# Designing a minibinder against a bacterial SRPBCC family protein

The surface this binder covers spans strands, loops and a helical stretch of the target, a bacterial SRPBCC family protein. It is largely nonpolar, with aromatic and aliphatic side chains interspersed with arginines.

Target sequence: MALNFLLNTFADALATGDRPNQGIQVIHEETLVPASLEETFAFFSDAANLERLTPTWLNFRIRSTTPLTMRAGLEIDYVIGLRGFPIPWKTRIDVWEPGVRFVDRQVNGPYLWWHHEHRFEEAIDGTRVIDHVEFVPRLRWITGGFVRRDVEKIFQHRGVTLRQIFAAEHHIIELGPEQKSF

Starting binder, 71 residues: DFDVMIAQAIIKGMSDEEKEKFLKKLEKKLKDLDDDDDDDDDDDEEEIKQIKMVIMILKVKLQNNRKRKKQ

Modelled complex:
Amino acid sequence: MALNFLLNTFADALATGDRPNQGIQVIHEETLVPASLEETFAFFSDAANLERLTPTWLNFRIRSTTPLTMRAGLEIDYVIGLRGFPIPWKTRIDVWEPGVRFVDRQVNGPYLWWHHEHRFEEAIDGTRVIDHVEFVPRLRWITGGFVRRDVEKIFQHRGVTLRQIFAAEHHIIELGPEQKSF
Amino acid sequence: DFDVMIAQAIIKGMSDEEKEKFLKKLEKKLKDLDDDDDDDDDDDEEEIKQIKMVIMILKVKLQNNRKRKKQ
């Protein structure tokens, strides 16, 4: 996990004034997607694609009226089915920097605090998609790490799914100028 | 309340055997917290509150299951 990501999360939270002092769990996942930066970022610009990236056991559904225009300030309503029990979740996009990163933060939902930075970096053989999640679980004295383990599984699934989606479209993938193919 | 929703979701995924085992663990933890020294802090109070809430939910669920088995 890179120090710069921790500093960015801290700076973002200082701007909002709500980062907790204790109990923060950090999940950092990187996935190499065989697609251009532009194609990869465009995938995340379509909110309908967010549902495609979640495991079926989470029963993740967008409840906001679609289509959504991704922008800073957008709030999105979801529901997740945690072990069959529906839990509402509202997030806000605090940062929207096209082609670079975006940040969503929990307004209310299953966590005490949730900050998720999505970052996109050009790589020789595609795009590096970086998910840096900081969160505080609810009921931390009851759950023991169980929530952290579930969040880890969600982001591992997300990485596999991203690679599968873009592998199916691999014949249109362009790499950097020195690595262009087909 | 999201805490109640999360506790209910966790418990719903448990078998009756798992619920019984979890209840015993929580009751032991609650007793251990009561036996600690006098240096209570705000974290201990919140932990006790959460444990008591989860115990209550577990007991209701286990009691309802026993009633169904007898009918």

At the start, the binder's first helix lies across target L82, F85, I87 and P88 and reaches R138. Its third helix runs along target L139, R140, W141 and I142.

All structures and outcomes here are computed rather than measured, with shifts in binding reflecting how a structure prediction model scores each mutant's interface. A script chooses the changes, always in the binder, and each mutant is built on and compared with the best design so far.

## D3->N and M53->Y

Q: What happens with D3->N in the first helix and M53->Y in the third?

A: The mutant is inferior by the score and is set aside. N3 still touches target L139, but offers R138 a hydrogen bond where D3 made a salt bridge. M53 only grazed target L139, and Y53 finds no lasting partner. Binder I6 also loses target I87. The missing charge pair may be the cost, though neither change is tested alone.

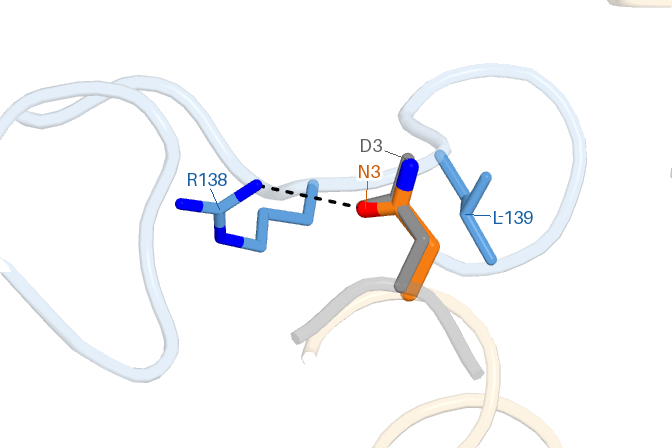
D3->N beside target R138 and L139, with the old side chain in gray, the new one in orange and target residues in blue. Throughout, dashed lines are the polar contacts of just the one model drawn; the text follows the consensus of the predictions, so the two can differ.

## I6->V and Q50->D

Q: How does the design fare with I6->V in the first helix and Q50->D in the third?

A: This pair is predicted to boost binding, and both changes are carried forward. The smaller V6 keeps target L139 and trades I87 and P110 for R138. D50 stays against target L139 and W141 while adding hydrogen bonds to the backbone of R140 and W141. Binder E46 gains a salt bridge to target R140. A short carboxylate suits exposed backbone NH groups, a plausible source of the gain, but V6 may contribute too.

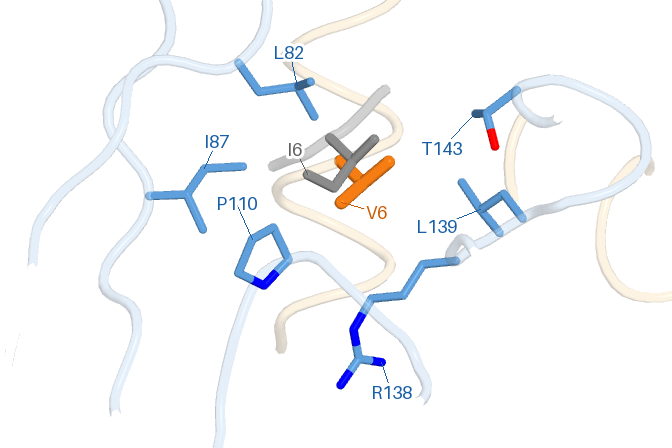
I6->V among target L82, I87, P110, R138, L139 and T143.

## F2->Y and D42->M

Q: What do F2->Y in the first helix and D42->M in the third accomplish?

A: The score is about level, so neither is kept. Y2 occupies the same site as F2, among target I87, P88, N108, G109 and R138, and adds a hydrogen bond to the P88 backbone. D42 only brushed target Q22, and M42 has no regular contact. Either aromatic ring seems to serve, and an extra hydrogen bond need not bring a net gain.

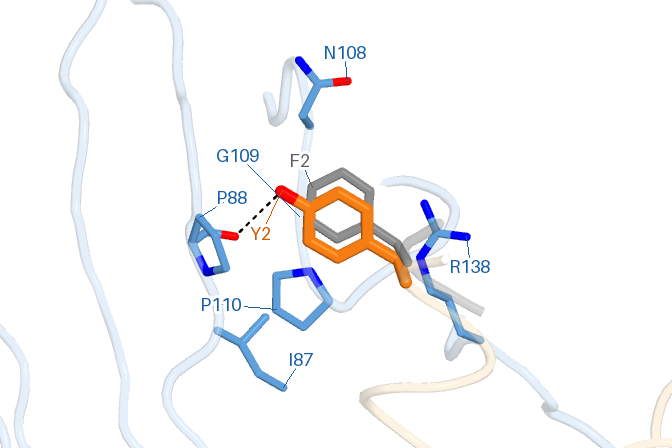
F2->Y with target I87, P88, N108, G109, P110 and R138.

## F2->E and I51->V

Q: Where do F2->E and, in the third helix, I51->V leave the design?

A: They are predicted to diminish binding and are dropped. E2 forms a salt bridge with target R138 but gives up the ring's contacts with I87, P88, N108 and G109. V51 rests against target I142, which I51 only skimmed. The likeliest reading is that a charge pair cannot replace broad aromatic packing, although the valine's share is unknown.

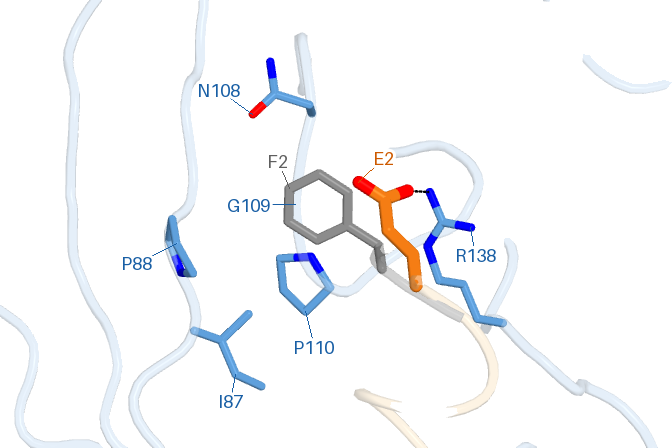
F2->E with target I87, P88, N108, G109, P110 and R138.

## A9->Y

Q: What follows from A9->Y, in the first helix?

A: By the score this mutant is inferior, and alanine stays. A9 nestles against target L82 and F85, whereas Y9 keeps L82 and exchanges F85 for I87. The helix probably sits close to the target here, leaving room for a methyl group but forcing a large ring elsewhere.

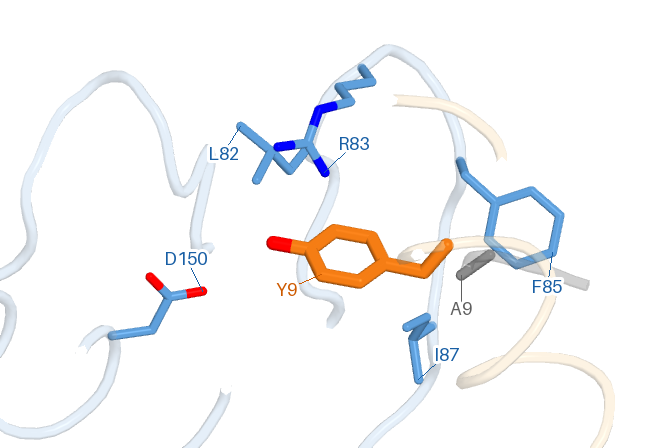
A9->Y near target L82, R83, F85, I87 and D150.

## E47->K and I51->H

Q: How does the third helix respond to E47->K with I51->H?

A: The result is superior by the score and becomes the best design so far. K47 lies against target W141, as E47 did, and H51 meets I142 more fully than I51. Binder E46 gains a hydrogen bond to target W141. Lysine can interact well with an indole ring and may ease repulsion in this acidic part of the binder, but the credit belongs to the pair.

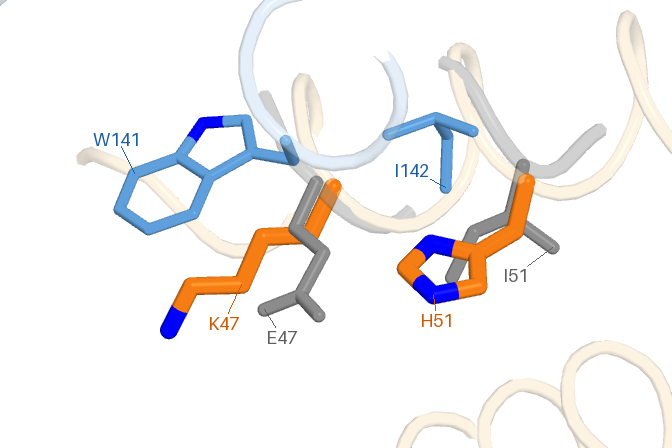
E47->K and I51->H beside target W141 and I142.

## I10->L

Q: What is the effect of I10->L in the first helix?

A: Predicted binding gets a boost, and L10 is kept. I10 touched target T143 and F146, while L10 touches only F146, so the contacts alone do not explain the gain. Leucine stays nonpolar but lacks isoleucine's branch near the backbone, which may suit both the helix and the fit against the ring.

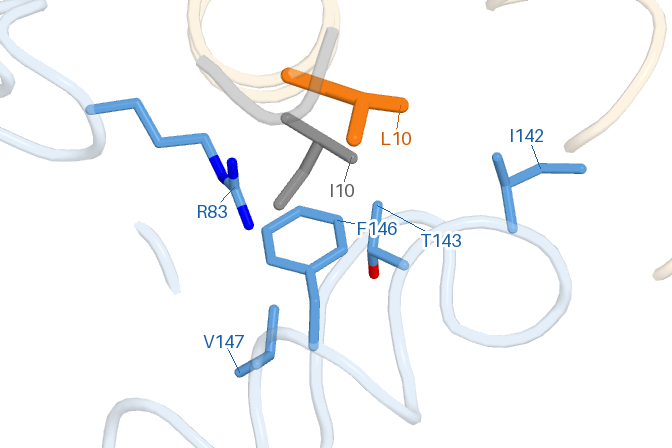
I10->L near target R83, I142, T143, F146 and V147.

## K12->H

Q: What does K12->H do in the first helix?

A: Predicted binding is essentially unchanged, and K12 remains. Both side chains lie against target G84 and F85, suggesting that this contact does not need lysine's length or full charge.

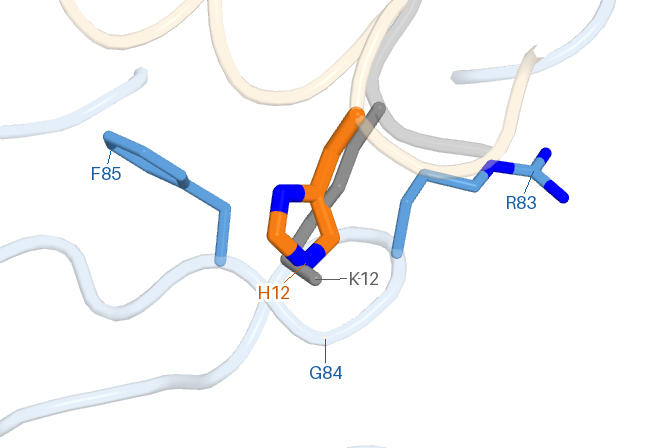
K12->H beside target R83, G84 and F85.

## M5->L and H51->N

Q: What comes of pairing M5->L in the first helix with H51->N in the third?

A: The mutant is far inferior by the score and is discarded. M5 spanned target F85, I87 and P88, and H51 leaned on I142. The model cannot place the new binder reliably, so there are no new contacts to read. Methionine's flexibility or histidine's ring may matter, but their roles cannot be separated.

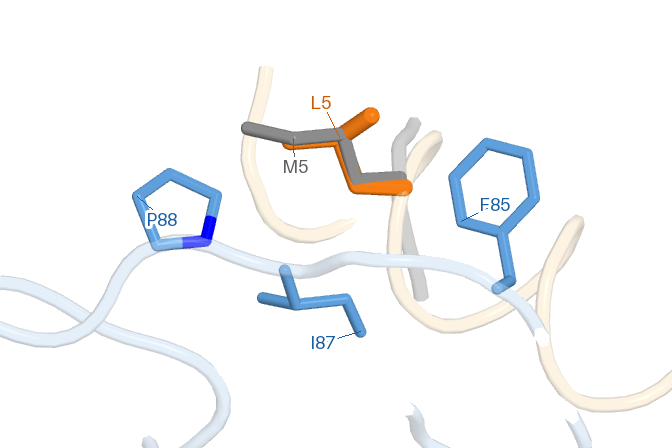
M5->L with target F85, I87 and P88.

## A9->G and G13->Q

Q: How do A9->G and, in the loop after the first helix, G13->Q turn out?

A: Together they diminish predicted binding, and neither is adopted. G9 only skims target L82, R83 and F85, while Q13 reaches R83 from a previously idle position. Binder V6 picks up target L82 and binder L26 picks up I142. However, binder E46 loses its hold on target W141, and binder D50 its hydrogen bond to the R140 backbone. Losing the methyl group may unsettle the binder's seating.

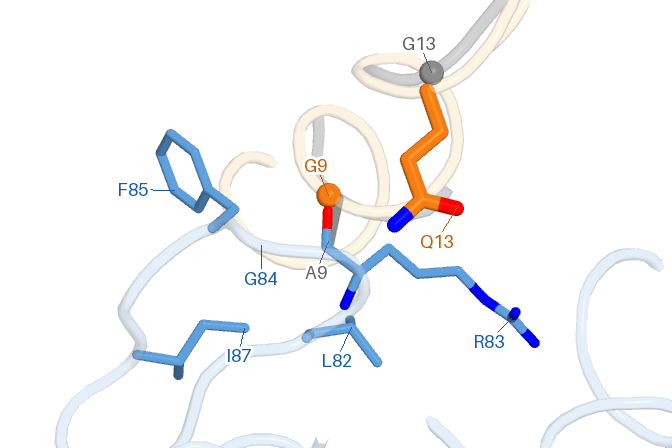
A9->G and G13->Q near target L82, R83, G84, F85 and I87.

## L10->K

Q: What about L10->K in the first helix?

A: It is predicted to diminish binding sharply, so leucine stays. L10 rested on target F146, and with K10 no trustworthy binding arrangement emerges. Placing a charge at this nonpolar contact probably carries a heavy cost in lost hydration.

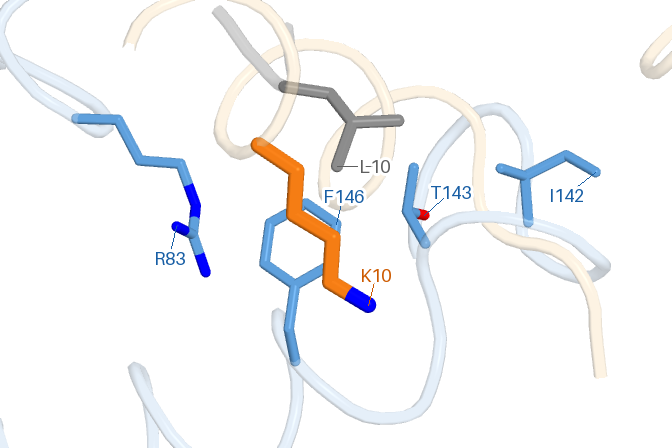
L10->K, laid onto the earlier design's pose, near target R83, I142, T143 and F146.

## A9->G

Q: What does A9->G do by itself?

A: The score rates it far inferior, and it is rejected. Alanine's packing against target L82 and F85 gives way to glancing contact with L82, R83 and F85, and binder D43 loses its salt bridge to target R140. Glycine likely leaves a gap and loosens the helix. The loss was milder alongside Q13, which suggests that glutamine partly compensated.

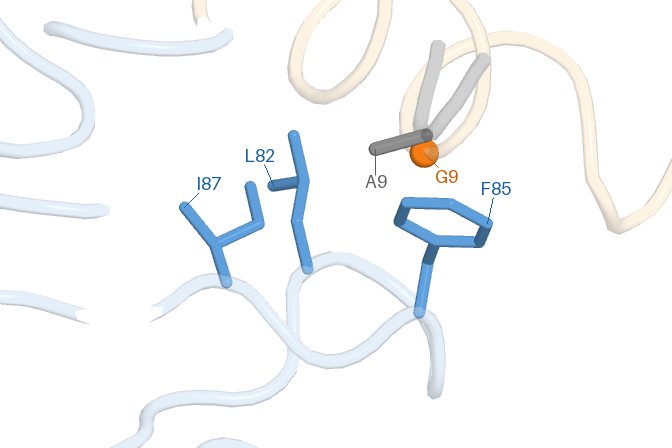
A9->G beside target L82, F85 and I87.

## Q8->K and G13->Q

Q: How does Q8->K in the first helix combine with G13->Q?

A: The score hardly moves, so the best design so far stands. K8 lies along target F85 as Q8 did, and Q13 adds a hydrogen bond to the backbone of target R83. With A9 present, that bond brings no evident benefit, unless K8 offsets it.

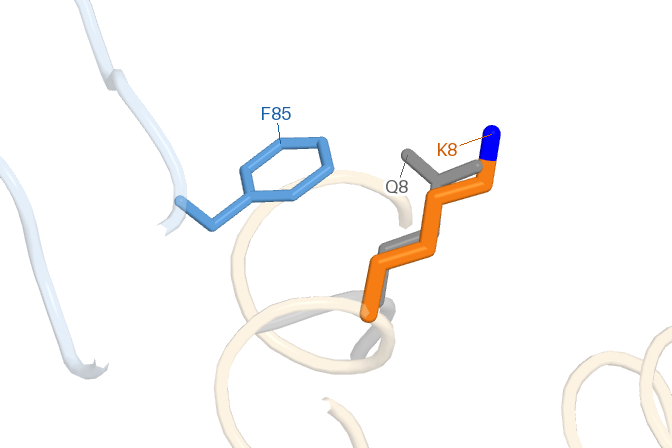
Q8->K against target F85.

## H51->L and V54->L

Q: What results from H51->L and V54->L, both in the third helix?

A: Predicted binding is greatly diminished, and both are dropped. The leucines touch target I142, as their predecessors did, but binder E46 loses its hydrogen bond to target W141 and binder D50 no longer packs against that residue. The new shapes may shift the helix, despite their apparent chemical match to isoleucine.

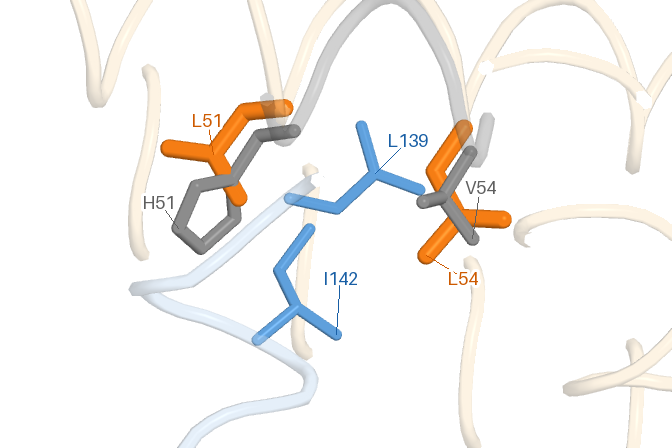
H51->L and V54->L near target L139 and I142.

## F2->M and D3->L

Q: How does the first helix take F2->M with D3->L?

A: This mutant is markedly inferior by the score and goes no further. M2 covers much of the ring's site, exchanging target N108 for P110. L3 touches target R138 and L139 but cannot form the salt bridge, and binder L10 loses target F146. Giving up the ring, the charge or both could account for the drop.

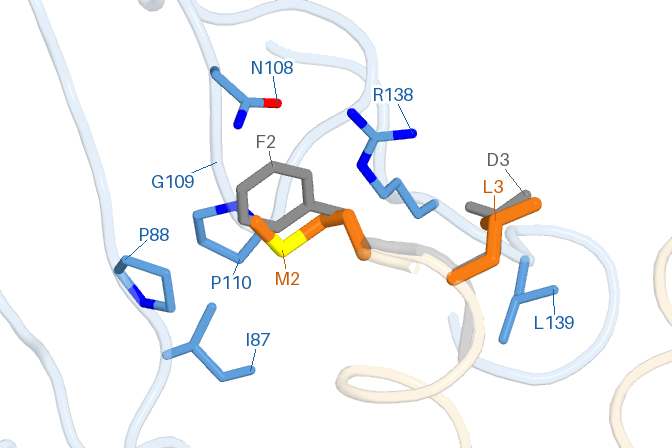
F2->M and D3->L among target I87, P88, N108, G109, P110, R138 and L139.

## D50->L and V54->M

Q: What is the outcome of D50->L and V54->M in the third helix?

A: They are expected to diminish binding substantially and are not retained. L50 keeps only target L139, losing W141 and the backbone hydrogen bonds, while M54 still meets I142. Binder D43 and E46 lose their salt bridges to target R140, and E46 its hydrogen bond to W141. D50 may anchor this polar network, though the longer M54 could also disturb it.

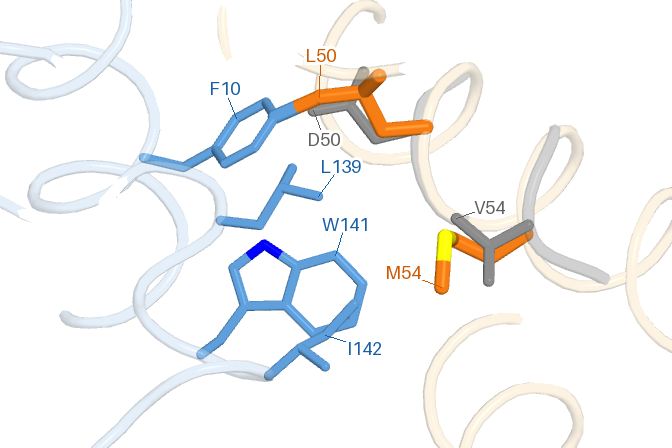
D50->L and V54->M, with the old binder laid onto the new pose, near target F10, L139, W141 and I142.

## K47->R and M53->Q

Q: What do K47->R and M53->Q bring to the third helix?

A: By the score the pair is much inferior, and it is left behind. R47 keeps target W141 and reaches L112, while Q53 loses methionine's contact with L139. Binder L10, L26 and L33 gain target T143, I142 and W141, respectively. Yet binder V6 loses target R138, binder D43 loses W141, and binder E46 loses its salt bridge to R140. The binder appears to settle differently, and either change could be responsible.

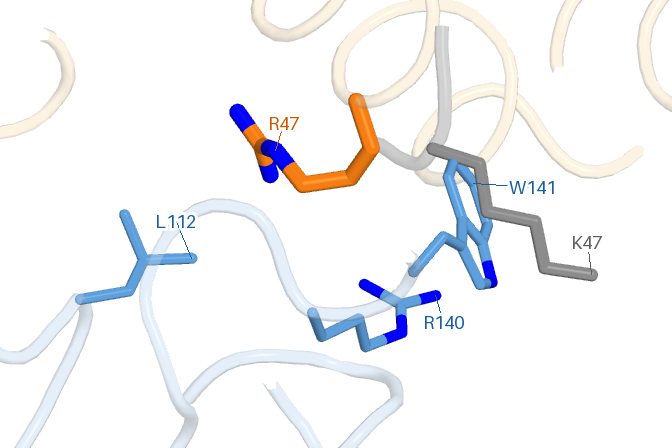
K47->R, with the old binder laid onto the new pose, beside target L112, R140 and W141.

## The best design overall

The best design carries I6->V, I10->L, E47->K, Q50->D and I51->H. It is far superior to the start by the score, and its interface is predicted with confidence.

Its sequence is: DFDVMVAQALIKGMSDEEKEKFLKKLEKKLKDLDDDDDDDDDDDEEKIKDHKMVIMILKVKLQNNRKRKKQ

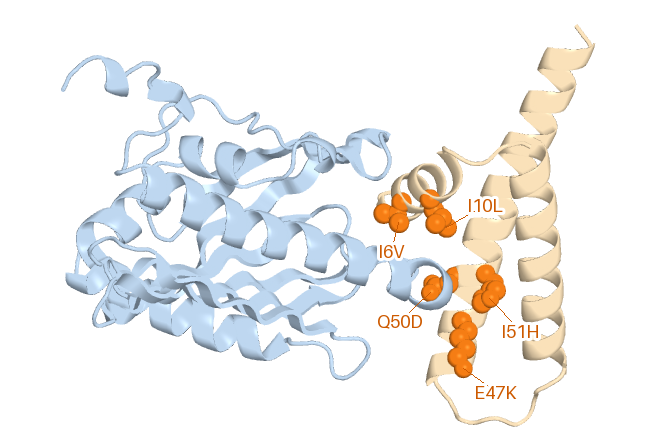
The whole final complex, with the target in pale blue, the binder in pale orange and the side chains that differ from the start as orange spheres.

## What this target wants from a binder

Along the binder's first helix, the predictions favor closely fitted nonpolar side chains. Single changes give the clearest evidence: alanine at 9 against target L82 and F85, and leucine at 10 against F146. Paired changes suggest an aromatic ring at 2 by target I87 and P88, an acid at 3 for R138, methionine at 5 and valine at 6. Binder positions 8 and 12 appear more tolerant.

Along the third helix, they favor a polar network, with binder D43 and E46 pairing with target R140, and D50 bonding to the backbone of R140 and W141. Around it, binder K47 lies on target W141, M53 on L139, and H51 and V54 on I142. These preferences rest on contacts and paired changes, so each is less certain.

The predictions argue against glycine or a bulky ring at binder position 9 and lysine at 10. More tentatively, avoid removing the ring at 2 or the acids at 3 and 50, enlarging 54, or making a polar substitution at 53. Added contacts count for little in these models when existing ones around target R140 and W141 are lost.